# Side-chain chemistry at an antibody interface with a HicA family toxin

A site that mixes opposite charges with exposed nonpolar groups poses a chemical problem: a binder must cover the nonpolar surface without leaving charges stripped of water and unpaired. The target here, a type II toxin-antitoxin system HicA family toxin from Thermaceae, presents glutamates, lysines, an arginine and phenylalanines close together, mostly on helices and loops. All structures and binding outcomes described below come from computation, and none from experiment.

Target sequence: MGRKRKLLEKLRRLPPEMSYEEVELLLTSFGFEHVRSKGSHHQFRHFRGTKLTVPKHGGQMVKRTYLRQVLEALEKVTGKAVEELLEEA

Starting antibody Fv: VH: QVQLVQSGAEVKKPGASVKVSCKASGYTFTHYFINWVRQAPGQGLEWMGWILPRSGKTDYAQKVQGRVTMTADTSTSTAYMDLRSLRSDDTAVYYCARYVRLGEGLAFGVWGQGTTVTVSS VL: DIVMTQTPLSLSVTPGQPASISCKSSQSLVNSNGNSMLYWYLQKPGQPPQLLIYEASNRASGVPDRFSGSGSGTDFTLKISRVEAEDVGIYYCMQDYGDSSTFGQGTKVEIK

Here is the predicted structure of the unmutated complex.
Amino acid sequence: MGRKRKLLEKLRRLPPEMSYEEVELLLTSFGFEHVRSKGSHHQFRHFRGTKLTVPKHGGQMVKRTYLRQVLEALEKVTGKAVEELLEEA
Amino acid sequence: QVQLVQSGAEVKKPGASVKVSCKASGYTFTHYFINWVRQAPGQGLEWMGWILPRSGKTDYAQKVQGRVTMTADTSTSTAYMDLRSLRSDDTAVYYCARYVRLGEGLAFGVWGQGTTVTVSS
Amino acid sequence: DIVMTQTPLSLSVTPGQPASISCKSSQSLVNSNGNSMLYWYLQKPGQPPQLLIYEASNRASGVPDRFSGSGSGTDFTLKISRVEAEDVGIYYCMQDYGDSSTFGQGTKVEIK
């Protein structure tokens, strides 16, 4: 409990940005693997075929546009909306 | 109890469209993906795509991409699959199904009763 | 797409005898935790499919212990230790590893 739930609640609100560390923790806690980095672009893959590229902005941050893609990826790999994921966390 | 109840059988001519409905009950409709799977006579199961009703986000199997539209009406808790430009090989039983999560993966754990669509000239 | 190949496509069994169905995938279904994302369904006559086995070897709730799944990676087997009349139907394997779920062709099991 705690960190994962708090980060998921933060993601659900789609803030202007989240730290890359926060995004990476969420992705890996839901079964994504970091595959490679190409400059500021960090590539993740999930066994259900979902691939996701997470660009760092300003060296540390992930912008809202990419946070929406992260949220949708988490929903796809779990088969349910973020609201149900929060109830489980 | 979680239920998916589908619309009745349809007979169509080649080139027409069909819209199959899937009414959900017993759970929060907007929070779970609805998948569509079809089965041609004497053939196996073929996944067609999914929709997440909360967002309207969809993903379609390549074979039906461009001919299918999946939608959801949250006010009636009903998902729809609209297949256009029908061909005789679209003759099938069409199922809606909801994921259940077991272990790390997803299975189709709840199924509608099926809707027979016959396409004949 | 990941191709799922079942053998045999049809099986005629004397009641009380064992049955075995093979499923092969065109690529490994093993995820990063070592689990194979392979599922077995039974479609009884006139019914939608029902889940029997998840992640290659785990029985779903309410499934009799005469059903067992085995295998890993690309080669999987469903066994029925003693076939009963209620086991008649079409058995499908399905993968949940790629972008789209895919099913094997099905194995029709009937009583002779």

Binder residues are labelled HC (heavy chain) or LC (light chain), and unlabelled residues belong to the target. Numbering is sequential along each chain.

In the starting model, the first two HC loops meet the stretch from Glu72 to Glu84, while the third HC loop and the LC gather around Phe47 and Arg48. Each mutant is made from, and compared with, the current lead, meaning the best design so far.

## Glutamate in place of HC Lys57

Glutamate in place of HC Lys57 is predicted to weaken binding. The lysine forms a salt bridge with Glu72, whereas the glutamate sets one negative charge beside another. Exchanging attraction for repulsion probably explains the loss, and the lysine stays.

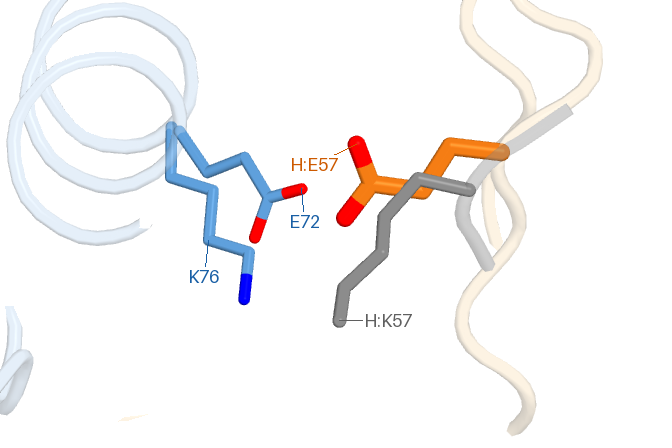
Glutamate in place of HC Lys57 near Glu72 and Lys76, with the old side chain gray, the new one orange and target residues blue. Only one of the repeated predictions is pictured each time, with dashes for its possible hydrogen bonds; the discussion ignores those that don't recur across predictions.

## Aromatics in place of HC Leu106 and LC Asn31, Asp96 and Asp99

Tryptophans in place of HC Leu106 and LC Asp96, phenylalanine in place of LC Asn31 and tyrosine in place of LC Asp99 are together predicted to be strongly deleterious. In the current lead, HC Leu106 lies against Arg48, Thr78 and Gly79, and LC Asp96 pairs with the charge of Arg48. The mutant cannot be placed reliably, so crowding around that arginine is only a possible cause. All four mutations are dropped.

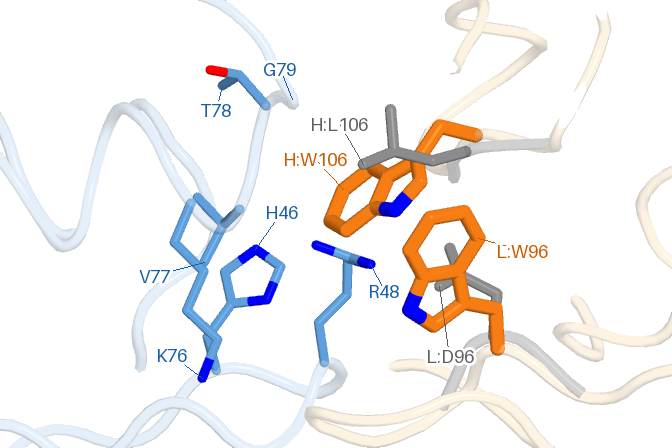
Tryptophans in place of HC Leu106 and LC Asp96, overlaid on the earlier pose near Arg48 and Thr78.

## Mutations at HC Arg101 and Leu106, LC Tyr97 and Asp99

This mutant has lysine in place of HC Arg101, aspartates in place of HC Leu106 and LC Tyr97, and serine in place of LC Asp99. It is predicted to bind far more weakly and is set aside. Its geometry is uncertain, but the aspartates replace residues that cover Thr78 and Phe47, where a carboxylate may be costly to bury.

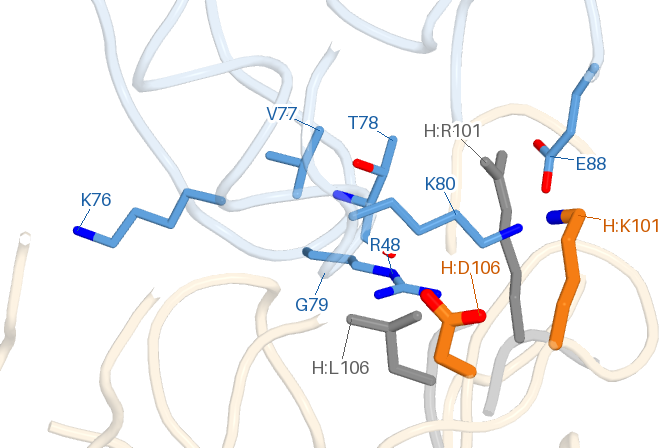
Aspartate in place of HC Leu106 and lysine in place of HC Arg101, with Arg48, Thr78 and Lys80.

## Tyrosine in place of HC Phe33, arginine in place of HC Leu52

Combining tyrosine in place of HC Phe33 with arginine in place of HC Leu52 is computed to be highly unfavorable. The phenylalanine spans Glu75, Lys76, Gly79 and Lys80, and the leucine touches Glu75 and Ala81. Added polarity may disturb this packing, although no dependable model shows how. Neither mutation is kept.

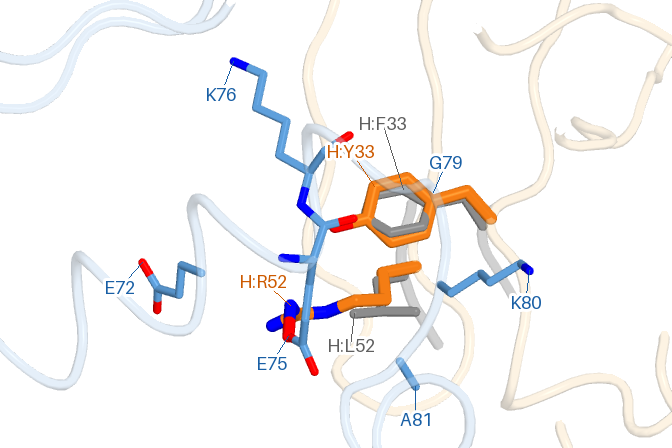
Tyrosine in place of HC Phe33 and arginine in place of HC Leu52, with Glu75, Lys76 and Ala81.

## Threonine in place of HC Leu52

Threonine in place of HC Leu52 is predicted to weaken binding greatly, so the leucine remains. The bound arrangement is unresolved, but a shorter, polar side chain plausibly fails to cover Glu75 and Ala81.

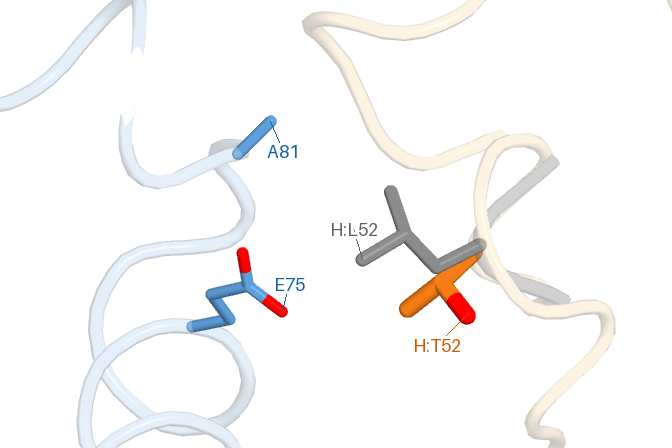
Threonine in place of HC Leu52, with Glu75 and Ala81.

## Arginine in place of HC Leu52

On its own, arginine in place of HC Leu52 is predicted to be very harmful and is discarded. No trustworthy complex emerges. Despite the nearby Glu75, a long, charged side chain may be ill suited to the close contact that leucine makes with Ala81.

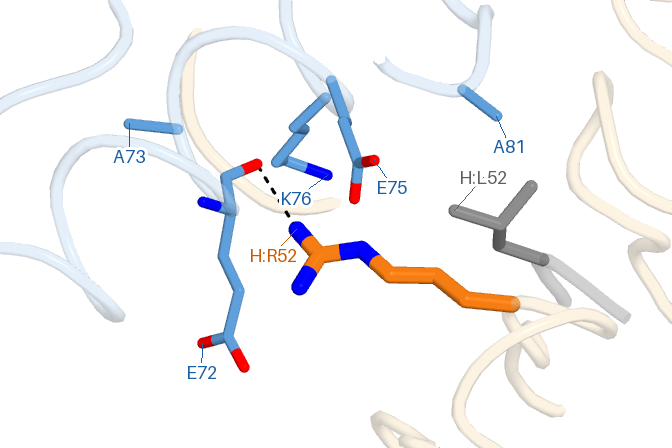
Arginine in place of HC Leu52, with Glu72, Glu75 and Ala81.

## Histidine in place of HC Tyr32

Histidine in place of HC Tyr32 is predicted to strengthen binding. The smaller ring still rests against Lys80 and Glu84 but lacks the tyrosine's hydrogen bond to Glu84. Elsewhere, LC Asn31 gains a hydrogen bond to the Phe47 backbone, while some packing on Ala81 and Gly79 is lost. These mixed changes do not clearly explain the gain. HC His32 joins the current lead.

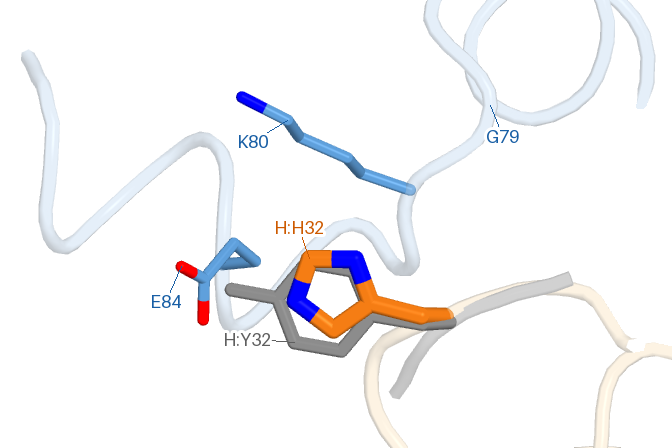
Histidine in place of HC Tyr32, with Gly79, Lys80 and Glu84.

## Mutations at HC Glu104 and Leu106, LC Ser32 and Asp96

With tyrosine in place of HC Glu104, aspartate in place of HC Leu106, lysine in place of LC Ser32 and glutamine in place of LC Asp96, the antibody is predicted to bind much more weakly. Its position on the target is uncertain. Glutamine cannot preserve the salt bridge to Arg48, and aspartate removes the leucine's nonpolar surface, but neither effect is isolated. The current lead stands.

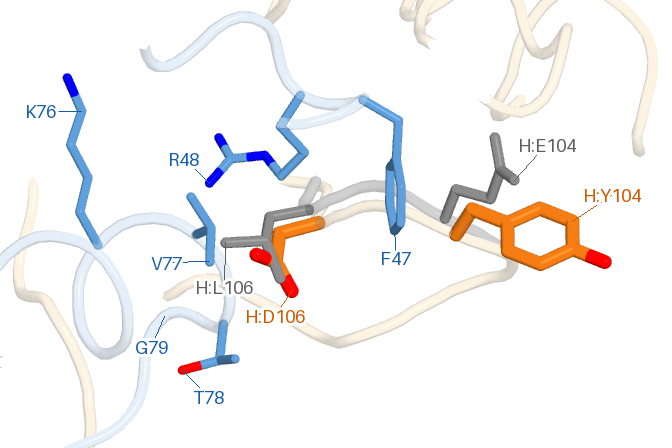
Aspartate in place of HC Leu106 and tyrosine in place of HC Glu104, overlaid on the earlier pose near Phe47 and Arg48.

## Glycine in place of HC Glu104, histidine in place of LC Asn31

Glycine in place of HC Glu104, paired with histidine in place of LC Asn31, is predicted to be severely deleterious. Both original residues lie against Phe47. The glycine scarcely reaches it, and the histidine keeps contact but loses the hydrogen bond to its backbone. LC Tyr97 also slips off Arg48 and Gly49, suggesting a looser hold on this loop even though LC Met37 now meets Phe47. The pair is dropped.

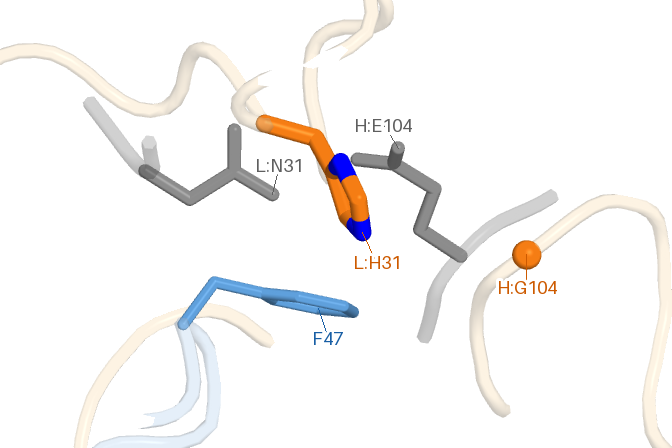
Histidine in place of LC Asn31 and glycine in place of HC Glu104, with Phe47.

## Tyrosine in place of HC Arg101

Tyrosine in place of HC Arg101 is computed to be strongly unfavorable, leaving the current lead unchanged. The ring settles against Thr78, which the arginine only grazes, and hydrogen bonds to Gly79 and Arg48 appear elsewhere. However, HC Leu52 leaves Glu75 and Ala81, and HC His32 leaves Lys80. Those losses may outweigh the new contacts.

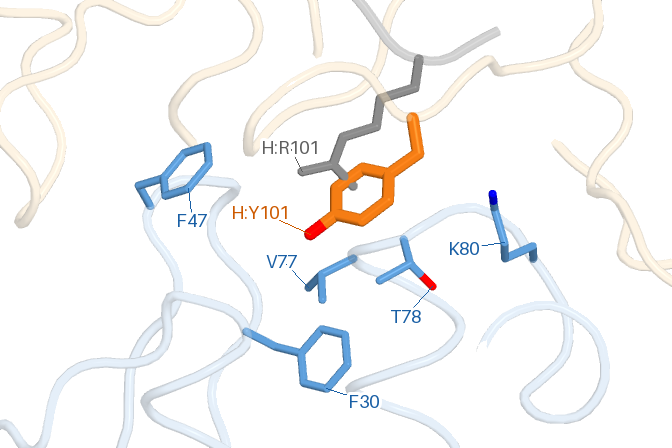
Tyrosine in place of HC Arg101, with Phe30, Thr78 and Lys80.

## Mutations at HC Arg101 and Glu104, LC Ala60 and Tyr97

Tyrosine in place of HC Arg101, leucine in place of HC Glu104, and phenylalanines in place of LC Ala60 and LC Tyr97 are jointly predicted to be beneficial. HC Tyr101 now hydrogen-bonds to the Gly79 backbone and lies along Lys80, while HC Leu104 gives Phe47 a nonpolar neighbor. LC Phe97 retains contact with Arg48, and LC Phe60 has no lasting target contact.

Elsewhere, LC Asp99 gains a salt bridge to Lys76 and LC Gly98 a backbone hydrogen bond to Arg48, although LC Asn31 loses its bond to Phe47. The tyrosine's effect appears to depend on context, and no single mutation can take the credit. All four are carried forward.

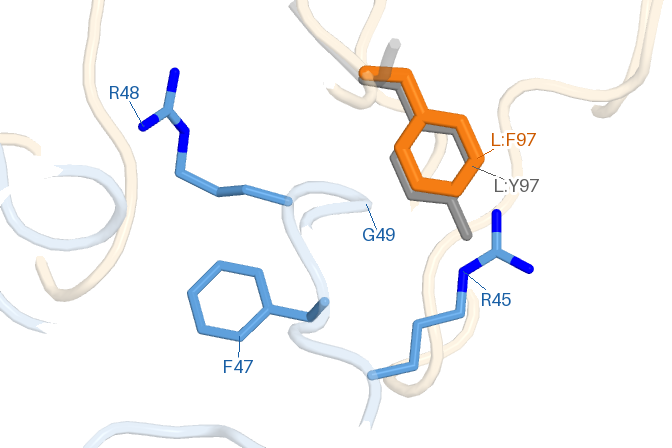
Phenylalanine in place of LC Tyr97, with Phe47, Arg48 and Gly49.

## Glutamine in place of LC Asp99

Glutamine in place of LC Asp99 is predicted to be harmful. The salt bridge to Lys76 gives way to a glancing contact, which suggests that the negative charge matters here. The aspartate is retained.

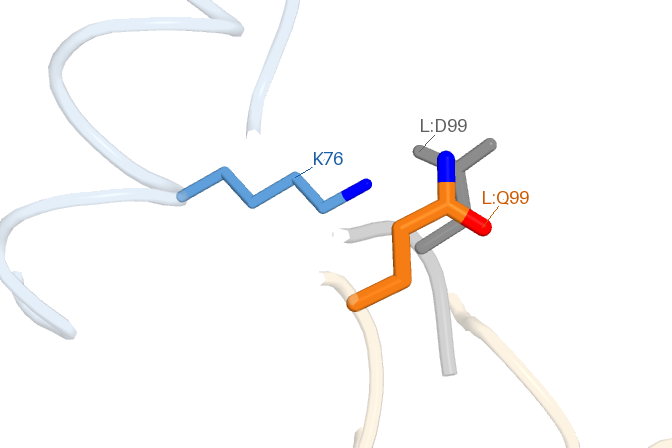
Glutamine in place of LC Asp99, with Lys76.

## Arginine in place of HC Tyr99, phenylalanine in place of HC Tyr101

The mutant with arginine in place of HC Tyr99 and phenylalanine in place of HC Tyr101 is predicted to bind far more weakly. Both tyrosines touch Gly79. The mutations remove a hydrogen-bonding hydroxyl and add positive charge near basic target residues, but without a reliable structure either explanation is tentative. Both tyrosines stay.

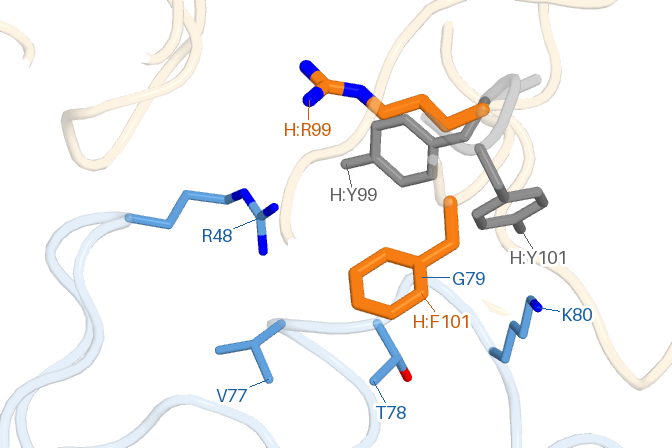
Phenylalanine in place of HC Tyr101 and arginine in place of HC Tyr99, with Arg48, Gly79 and Lys80.

## Isoleucine in place of HC Leu52

Isoleucine in place of HC Leu52 is predicted to weaken binding and is not adopted. Both isomers touch Glu75 and Ala81, and interactions are even gained elsewhere, so the contacts do not explain the result. Branching nearer the backbone may fit less well.

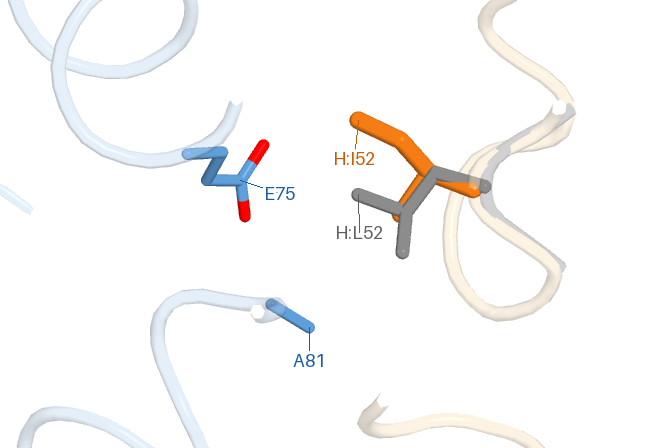
Isoleucine in place of HC Leu52, with Glu75 and Ala81.

## Leucine in place of HC His31, phenylalanine in place of HC Tyr101

Leucine in place of HC His31 with phenylalanine in place of HC Tyr101 is computed to be very unfavorable. Much of the packing survives, as does the backbone bond to Ala81, but the side-chain hydrogen bonds to Glu84 and Gly79 disappear, along with packing on Glu83. Nonpolar shape alone seems insufficient at one or both positions, and neither mutation is kept.

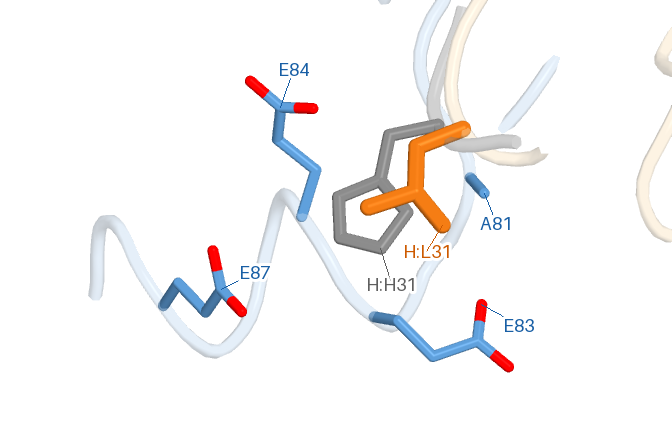
Leucine in place of HC His31, with Ala81, Glu83 and Glu84.

## Tyrosine in place of HC Leu52, histidine in place of LC Ser101

Together, tyrosine in place of HC Leu52 and histidine in place of LC Ser101 are predicted to be helpful. The tyrosine gives up Ala81 but stays against Glu75 and adds a hydrogen bond to it. Neither residue at LC position 101 touches the target consistently. HC Phe33 gains a backbone hydrogen bond with Gly79 and HC Tyr101 reaches Phe30, while some packing on Glu72 and Glu83 is lost. The bond to Glu75 may contribute, but the mutations are not tested separately. Both enter the current lead.

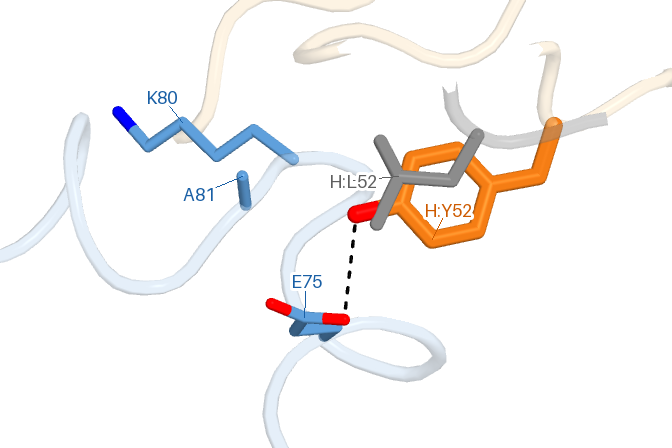
Tyrosine in place of HC Leu52, with Glu75, Lys80 and Ala81.

## The combined mutations

This last mutant is the best design overall and is predicted to bind far more tightly than the start, through a confidently modelled interface. Its new residues are HC His32, HC Tyr52, HC Tyr101, HC Leu104, LC Phe60, LC Phe97 and LC His101.

Final sequence: VH: QVQLVQSGAEVKKPGASVKVSCKASGYTFTHHFINWVRQAPGQGLEWMGWIYPRSGKTDYAQKVQGRVTMTADTSTSTAYMDLRSLRSDDTAVYYCARYVYLGLGLAFGVWGQGTTVTVSS VL: DIVMTQTPLSLSVTPGQPASISCKSSQSLVNSNGNSMLYWYLQKPGQPPQLLIYEASNRFSGVPDRFSGSGSGTDFTLKISRVEAEDVGIYYCMQDFGDSHTFGQGTKVEIK

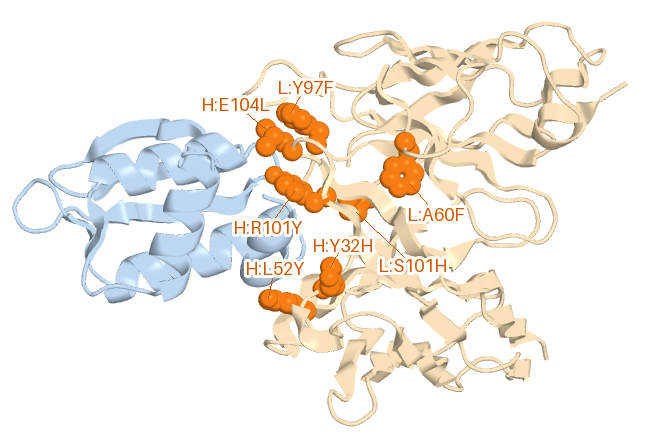
The final complex, with the target pale blue, the binder pale orange and the mutated side chains as orange spheres.

## What the target asks of a binder

The predictions favor matched charges: HC Lys57 opposite Glu72, HC Arg54 with Glu75 and Glu83, LC Asp96 at Arg48, and LC Asp99 near Lys76, although that last bridge is not evident in the final model. Along the stretch from Glu75 to Glu84, they favor rings, many able to hydrogen-bond, with histidines at HC 31 and 32 and tyrosines at HC 52 and 101 around HC Phe33. Both tyrosines are supported only in combination with other mutations. Around Phe47 and Arg48, the favored design supplies nonpolar cover through HC Leu104, HC Leu106, LC Met37 and LC Phe97.

The predictions disfavor a negative charge facing Glu72, arginine or β-branched residues at HC 52, and the joint removal of hydrogen-bonding groups at HC 31 and 101. Every combination that replaces HC Leu106 or LC Asp96 is also predicted to bind much more weakly, which argues for keeping both, although neither is mutated alone.